# Design review: a minibinder for a bacterial sulfatase-modifying factor enzyme-like domain-containing protein

Target sequence: MPSTSSPIPPASSPPPAPIPDDMRGVPGGRFFMGQDDIGEMDERPRHAVLVQPFLLDLTEVTHEAYYRCVETKVCRPHSAASAEANKLGDDRKFRTPTRPISGVSHDDAQAYCRWLDKRLPTEPEWERAARGSDGRTYPWGNEEPTHELAVFGASITQPVGSTPKGAGPYGHLDLAGNVWEWVEDRYDPYAYRRDSADRGVPGSCDDILKTQAELRKTGQEGFTGSNPIPEECEFVLRGGAFNYGARGLRSSNRVHHPGRFRLVMSGFRCARDWPNGPVDAVQ

Starting binder, 65 residues: MSEKFIFIKHMIENDFDEMVFDDDTDDEIKEKLNGFIKEFVNDEEEIEKLKELVEKKIEERRKRR

The site consisted mostly of target loops, with a short strand at Val255 to His257. Helix 1 of the binder ran from target Phe261, Arg262 and Leu263 past His257 to Tyr244. The following binder loop met target Phe152 and Arg247, while helix 2 lay against target Lys93, Phe94 and Val264.

All structures and binding effects described here came from computation, and none was measured. Each mutant was built on the best design so far, called the template, and compared with it.

## The Lys93 edge and the Tyr244–His257 surface

The Glu39 to Tyr mutant of the binder was predicted to engage the target less strongly than the template did. Glu39, on helix 2, had formed a salt bridge with target Lys93 while sitting near the like charge of Asp90. Tyrosine instead rested against target Phe94 and made backbone-mediated hydrogen bonds with Asn86 and Asp90. These contacts apparently did not make up for the lost charge pair.

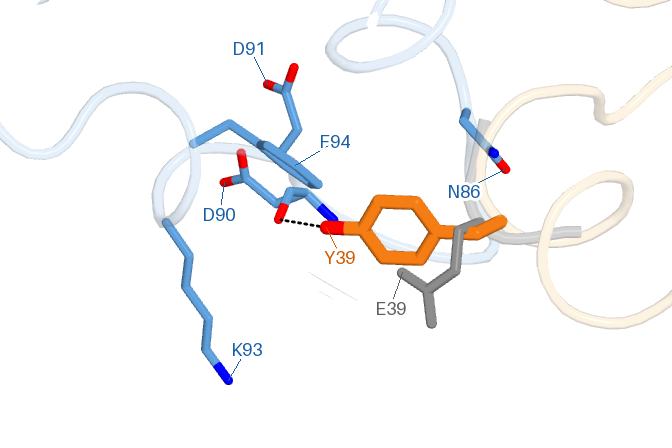
Binder Glu39 (gray) to Tyr (orange), with target residues including Asn86, Asp90, Lys93 and Phe94 in blue. Throughout, dashed lines are the polar contacts of just the one model drawn; the description keeps to bonds found in a majority of the models.

With binder His10 to Asp, Asp15 to Ser, Phe21 to Ile and Glu39 to Lys, predicted binding worsened sharply. In the template, His10 and Asp15 both hydrogen-bonded to target His257, Phe21 covered target Phe152, Gly153 and Gly245, and Glu39 paired with target Lys93. The mutant could not be placed reliably on the target, so its contacts were unknown, and the loss could not be assigned to any one mutation.

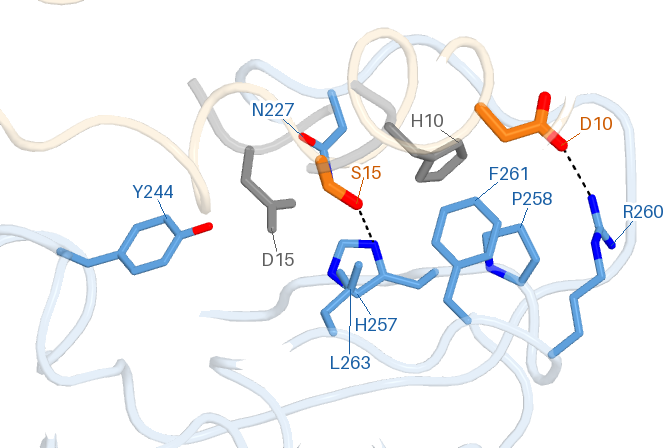
Binder Asp15 to Ser and His10 to Asp, with target Tyr244, His257, Pro258 and Phe261.

The bottom line on binder Met11 to Tyr, Asp15 to Thr, Phe16 to Thr and Val20 to Gln was much poorer predicted binding. Met11 had lain against target Tyr244 and Met265, and Asp15 had hydrogen-bonded to target Tyr244 and His257. Phe16 and Val20 had only grazed the target. No dependable complex emerged, although the old contacts made positions 11 and 15 the likelier causes.

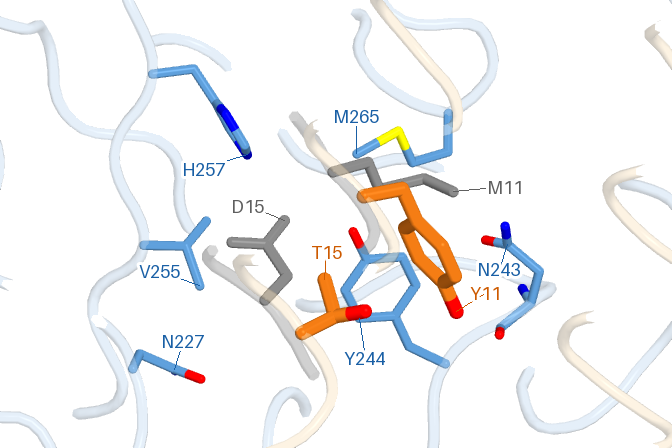
Binder Met11 to Tyr and Asp15 to Thr, laid onto the template's pose, with target Tyr244, His257 and Met265.

Under binder Phe7 to Arg, His10 to Asn, Met19 to Phe and Asp22 to Glu, the interface was expected to become far weaker. The original residues had contacted, respectively, the target's Phe261 to Leu263 stretch, His257, Tyr244 and Arg247. An arginine beside target Arg262 might have been repelled, but with several mutations and an uncertain binding mode, that remained conjecture.

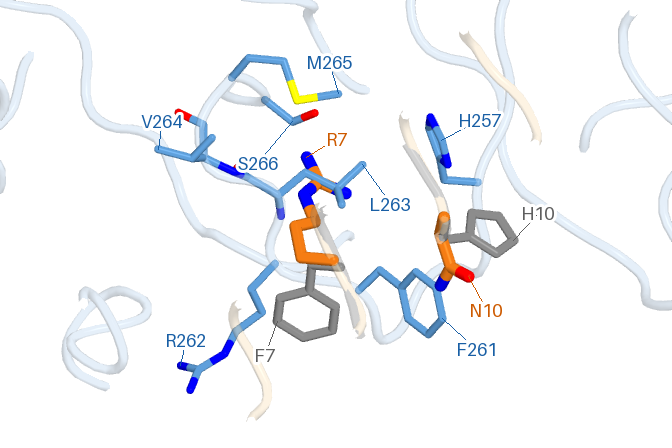
Binder Phe7 to Arg and His10 to Asn, laid onto the template's pose, with target His257, Phe261, Arg262 and Leu263.

After binder Asp15 to Val alone, computed binding was far weaker. Valine could not replace the aspartate's hydrogen bonds to target Tyr244 and His257, and its branching close to the backbone is generally awkward in a helix. Either effect might have contributed, though the model offered no trustworthy pose to check. A mutation at this one position was enough for a large loss.

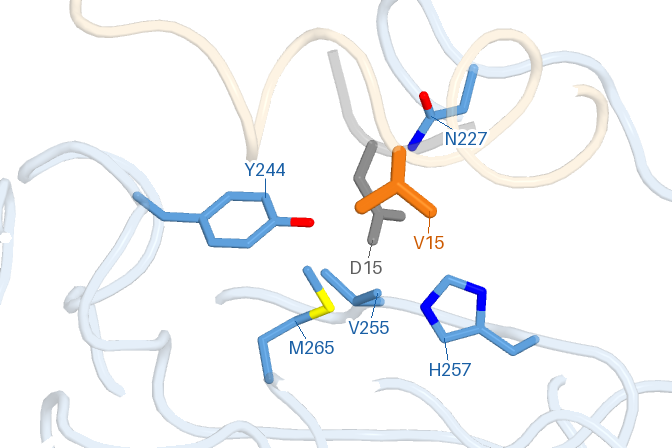
Binder Asp15 to Val, with target Tyr244, Val255 and His257.

The binder carrying Lys4 to Gly, Asp15 to Phe, Phe40 to Asn and Asn42 to Ser was predicted to engage the target much less strongly than the template did. Lys4 and Asn42 had touched the target's Ala81 to Ala83 stretch, and Phe40 had sat on target Phe94 and Val264. The new contacts could not be established. A bulky ring in place of Asp15 was a plausible cause, but the other mutations could not be excluded.

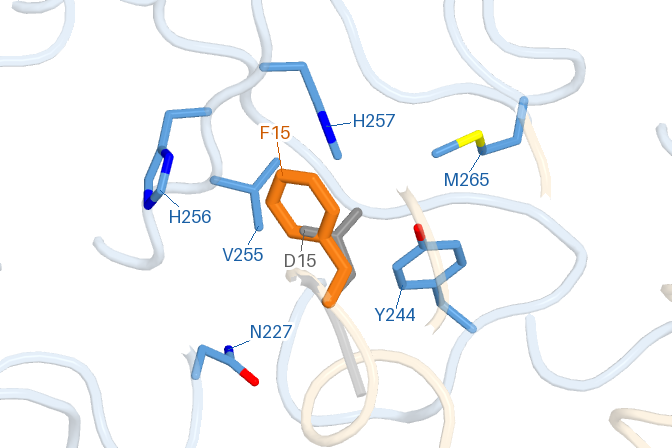
Binder Asp15 to Phe, laid onto the template's pose, with target Tyr244, Val255 and His257.

With binder Glu39 to His, modelled binding worsened. Histidine gave up the salt bridge to target Lys93 and made only a backbone hydrogen bond to target Asn86. Together with the tyrosine mutant, this suggested that the acid was useful in the starting design despite nearby target Asp90. That design remained the template.

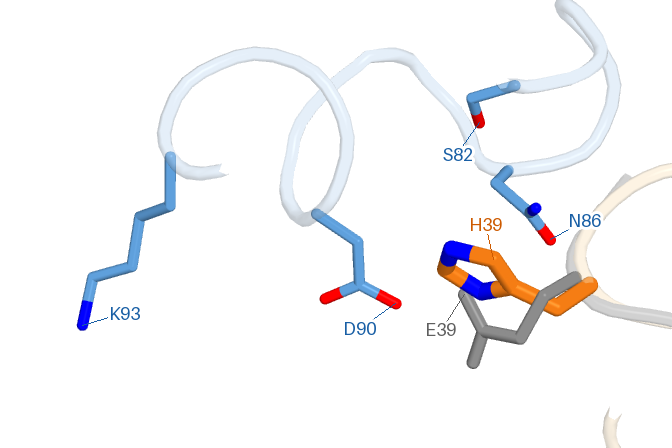
Binder Glu39 to His, with target Ser82, Asn86, Asp90 and Lys93.

## Helix 1 at target Glu40 and Arg262

For binder Glu18 to Lys, the bottom line was improved predicted binding. Glutamate had lain against target Trp180, Tyr244 and Val255 and hydrogen-bonded to Asn227 and Asn253. Lysine kept the Tyr244 and Val255 contacts and a backbone hydrogen bond with target Gly245, and added a salt bridge to target Glu40.

Binder Asp17 also ceased to sit near that acid, while binder Met19 lost its own backbone bond to target Gly245. Better charge matching around Glu40 probably outweighed the lost hydrogen bonds. Lys18 was carried forward.

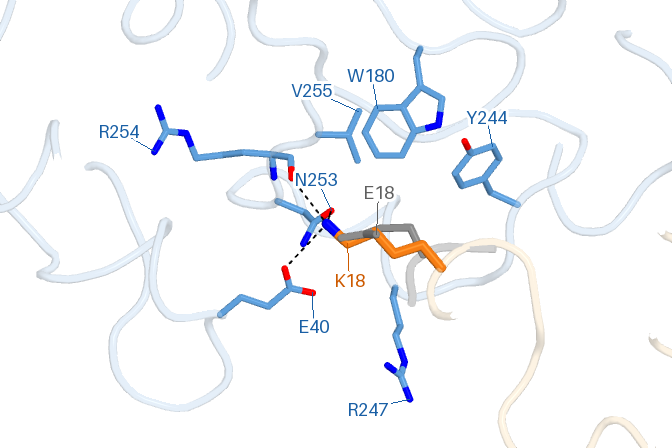
Binder Glu18 to Lys, with target Glu40, Trp180, Tyr244, Asn253 and Val255.

Under binder Phe7 to Glu, the interface was predicted to become stronger. Glutamate preserved the ring's packing against target Phe261, Arg262 and Leu263 and added a hydrogen bond to the Arg262 backbone. Nearby, binder Ile6 gained contact with target Phe261 and binder His10 bonded to target Glu234, while binder Lys4 left target Ala81. The position seemed to suit a side chain that could pack along its length and bond at its tip. Glu7 joined the template.

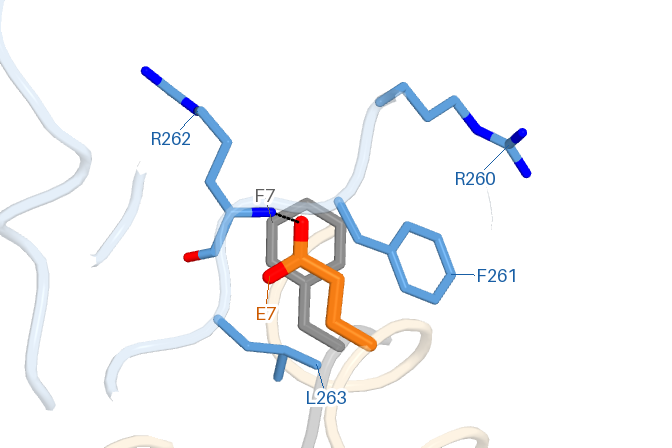
Binder Phe7 to Glu, with target Arg260, Phe261, Arg262 and Leu263.

## The Val255–His257 strand and its flanking loops

Predicted binding after binder Asp15 to Met was weaker. Methionine fitted against target Tyr244, Val255 and His257, but the hydrogen bonds to Tyr244 and His257 were gone. Added nonpolar contact appeared to be a poor exchange for those polar interactions, and Asp15 stayed.

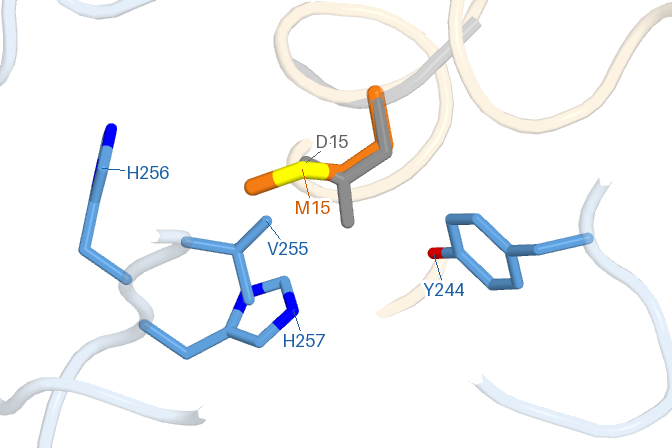
Binder Asp15 to Met, with target Tyr244, Val255, His256 and His257.

The Asn42 to Ser mutant of the binder was computed to engage the target about as strongly as the template did. Asn42, in the loop after helix 2, had only brushed target Ala83, and serine made no lasting contact. Binder Glu39 lost its salt bridge to target Lys93 and binder Phe40 its contact with target Phe94, suggesting that neither was essential in this template. The mutation was not kept.

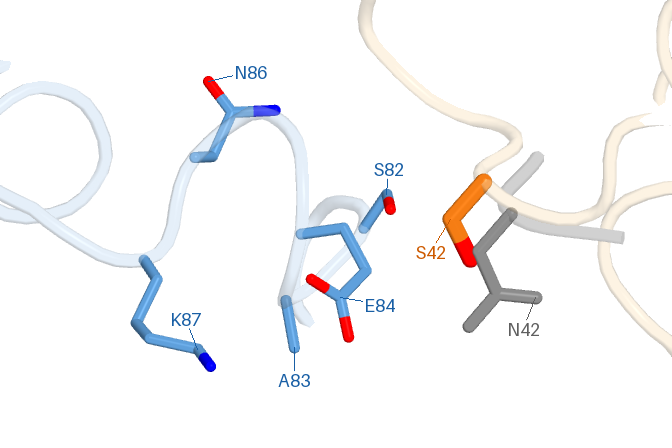
Binder Asn42 to Ser, with target Ser82, Ala83, Glu84, Asn86 and Lys87.

With binder Lys4 to Gln, Glu7 to Gln, Ile8 to Val and Phe40 to Glu, predicted binding held roughly level. Gln7 retained the hydrogen bond to the target's Arg262 backbone, hinting that reach and polarity mattered more there than charge. Position 8 remained marginal, and Glu40 kept target Val264 but not Ser82 or Phe94. Hydrogen bonds from binder position 4 to target Ser79 and from binder His10 to target His257 disappeared. Opposing effects might have cancelled, and the template was unchanged.

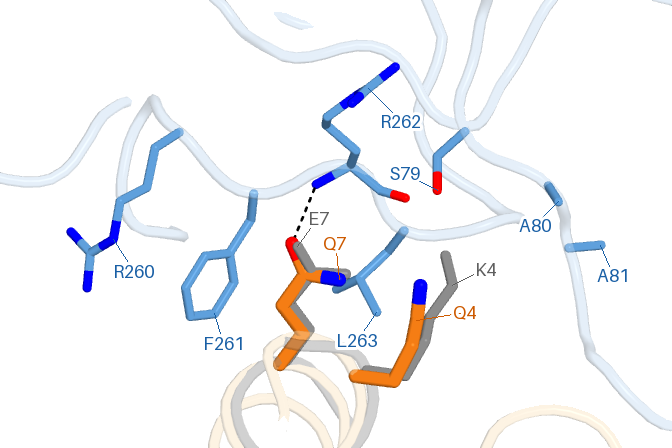
Binder Glu7 to Gln and Lys4 to Gln, with target Ser79, Phe261, Arg262 and Leu263.

The net result of binder Glu7 to Asp, Asp17 to Gln, Lys38 to Ile and Phe40 to Ile was poorer predicted binding. Aspartate, one carbon shorter, no longer bonded to the target's Arg262 backbone, and binder Ile6 lost target Phe261. Both new isoleucines merely skimmed the target. In return, Gln17 made a backbone hydrogen bond to target Arg247 and binder Glu3 paired with target Arg262. Shorter reach at position 7 or thinner packing at 40 could have explained the decline, but neither was isolated.

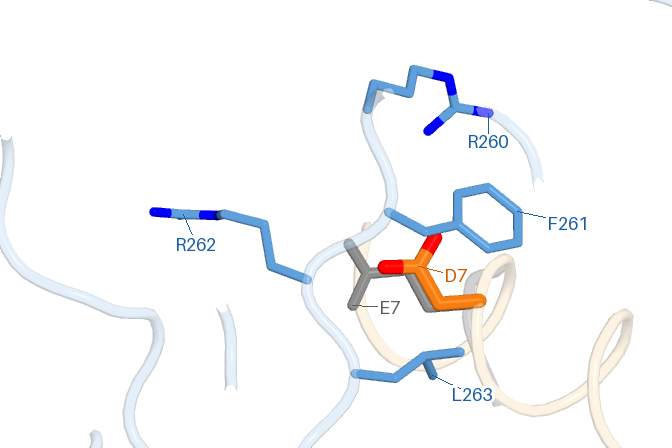
Binder Glu7 to Asp, with target Arg260, Phe261, Arg262 and Leu263.

Under binder Glu7 to His, Asp15 to Gln, Glu39 to Leu and Phe40 to Tyr, the modelled interface became far weaker. His7 lacked the bond to the target's Arg262 backbone, Leu39 could not pair with target Lys93, and Tyr40 lay on target Ala81 and Val264, having left Ser82 and Phe94. Gln15 still hydrogen-bonded to target Tyr244 and His257. Removing three acids together may have mattered, but the contacts did not fully explain so large a drop.

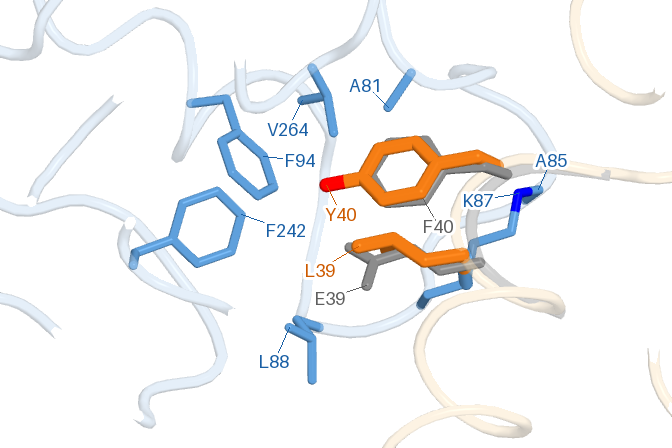
Binder Phe40 to Tyr and Glu39 to Leu, with target Ala81, Ala85, Phe94 and Val264.

After binder Asp15 to Glu, computed binding was about the same. The longer acid preserved the hydrogen bonds to target Tyr244 and His257 and also reached Val255. Binder Phe36 gained target Met265, while binder His10 lost its hydrogen bond to target His257. Set beside valine and methionine, this suggested that the carboxylate mattered more than its exact reach. The template kept Asp15.

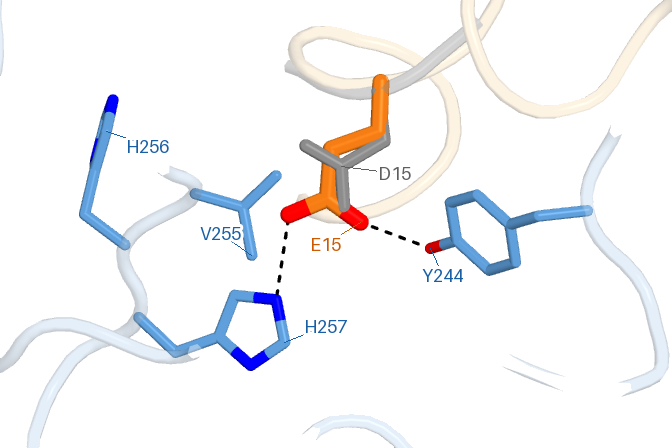
Binder Asp15 to Glu, with target Tyr244, Val255, His256 and His257.

## The Val264 and Phe152 patches

The binder with Ile6 to Val, Glu13 to Gln, Val20 to Leu and Phe40 to Gln was predicted to engage the target more strongly than the template did. The first three positions kept their respective target contacts: Phe261, Pro228 and a glancing one with Gly245. Gln40 held target Val264 but gave up Ser82 and Phe94.

The new contacts arose elsewhere. Binder Lys4 switched from target Ser79 to the Arg262 backbone, binder Met11 reached target His257, and binder Lys18 bonded to the target's Arg254 backbone, although binder Glu39 lost its salt bridge. Helix 1 may have settled more closely, but no single mutation could be credited. All four were carried forward.

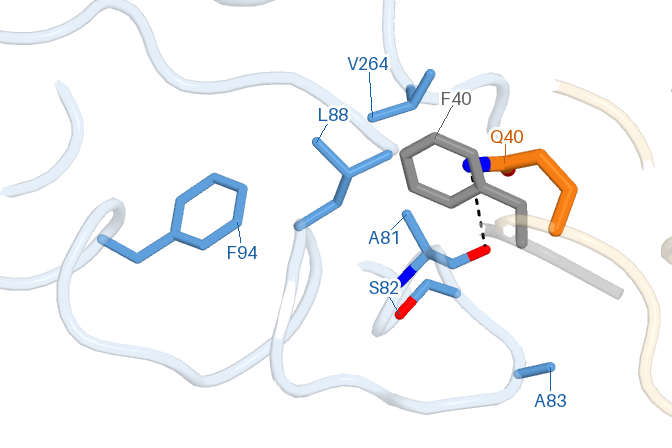
Binder Phe40 to Gln, with target Ala81, Ser82, Phe94 and Val264.

With binder Met11 to Lys, Phe21 to Tyr, Phe36 to Val and Glu39 to His, predicted binding worsened greatly. Met11 had nestled among target His257, Leu263 and Met265, Phe21 against target Phe152, Gly153 and Gly245, and Phe36 against target Val264 and Met265. Glu39 had by then made only faint contact. No reliable pose was obtained. A buried charge at 11, an added hydroxyl at 21 or lost bulk at 36 could each have been responsible, and none of the mutations was kept.

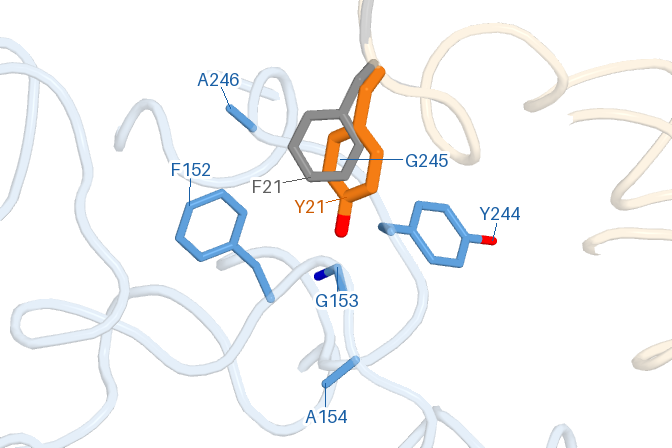
Binder Phe21 to Tyr, laid onto the template's pose, with target Phe152, Gly153, Tyr244 and Gly245.

## The whole interface

The best design overall was: MSEKFVEIKHMIQNDFDKMLFDDDTDDEIKEKLNGFIKEQVNDEEEIEKLKELVEKKIEERRKRR

It carried Ile6 to Val, Phe7 to Glu, Glu13 to Gln, Glu18 to Lys, Val20 to Leu and Phe40 to Gln. Its predicted binding was far better than that of the start, and its interface was modelled with confidence.

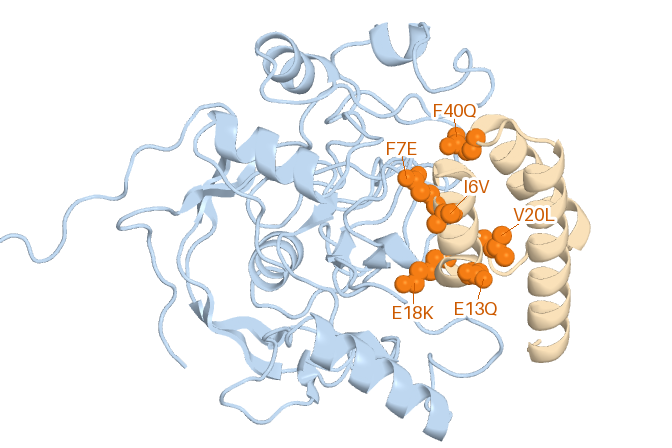
The final complex, with the target in pale blue, the binder in pale orange and side chains that differ from the start as orange spheres.

The predictions favored a binder anchored through helix 1, with the clearest evidence at three positions. They preferred lysine at 18, facing target Glu40, and an acid at 15, either Asp or Glu, bonding to target Tyr244 and His257. At 7 they favored a polar side chain able to reach the target's Arg262 backbone, with glutamate supported on its own and glutamine tolerated in combination.

Binder His10, Met11, Met19, Phe21 and Phe36 supplied the surrounding packing, and Asp22 paired with target Arg247. These were changed only in groups, all of which fared far worse, so the predictions supported keeping them without showing each to be necessary. Position 40 did not need an aromatic ring, position 42 tolerated serine, and the Glu39 salt bridge seemed useful at the start but dispensable later. The predictions argued against nonpolar residues at 15, an acid at 18 and, less certainly, side chains at 7 that missed the target backbone.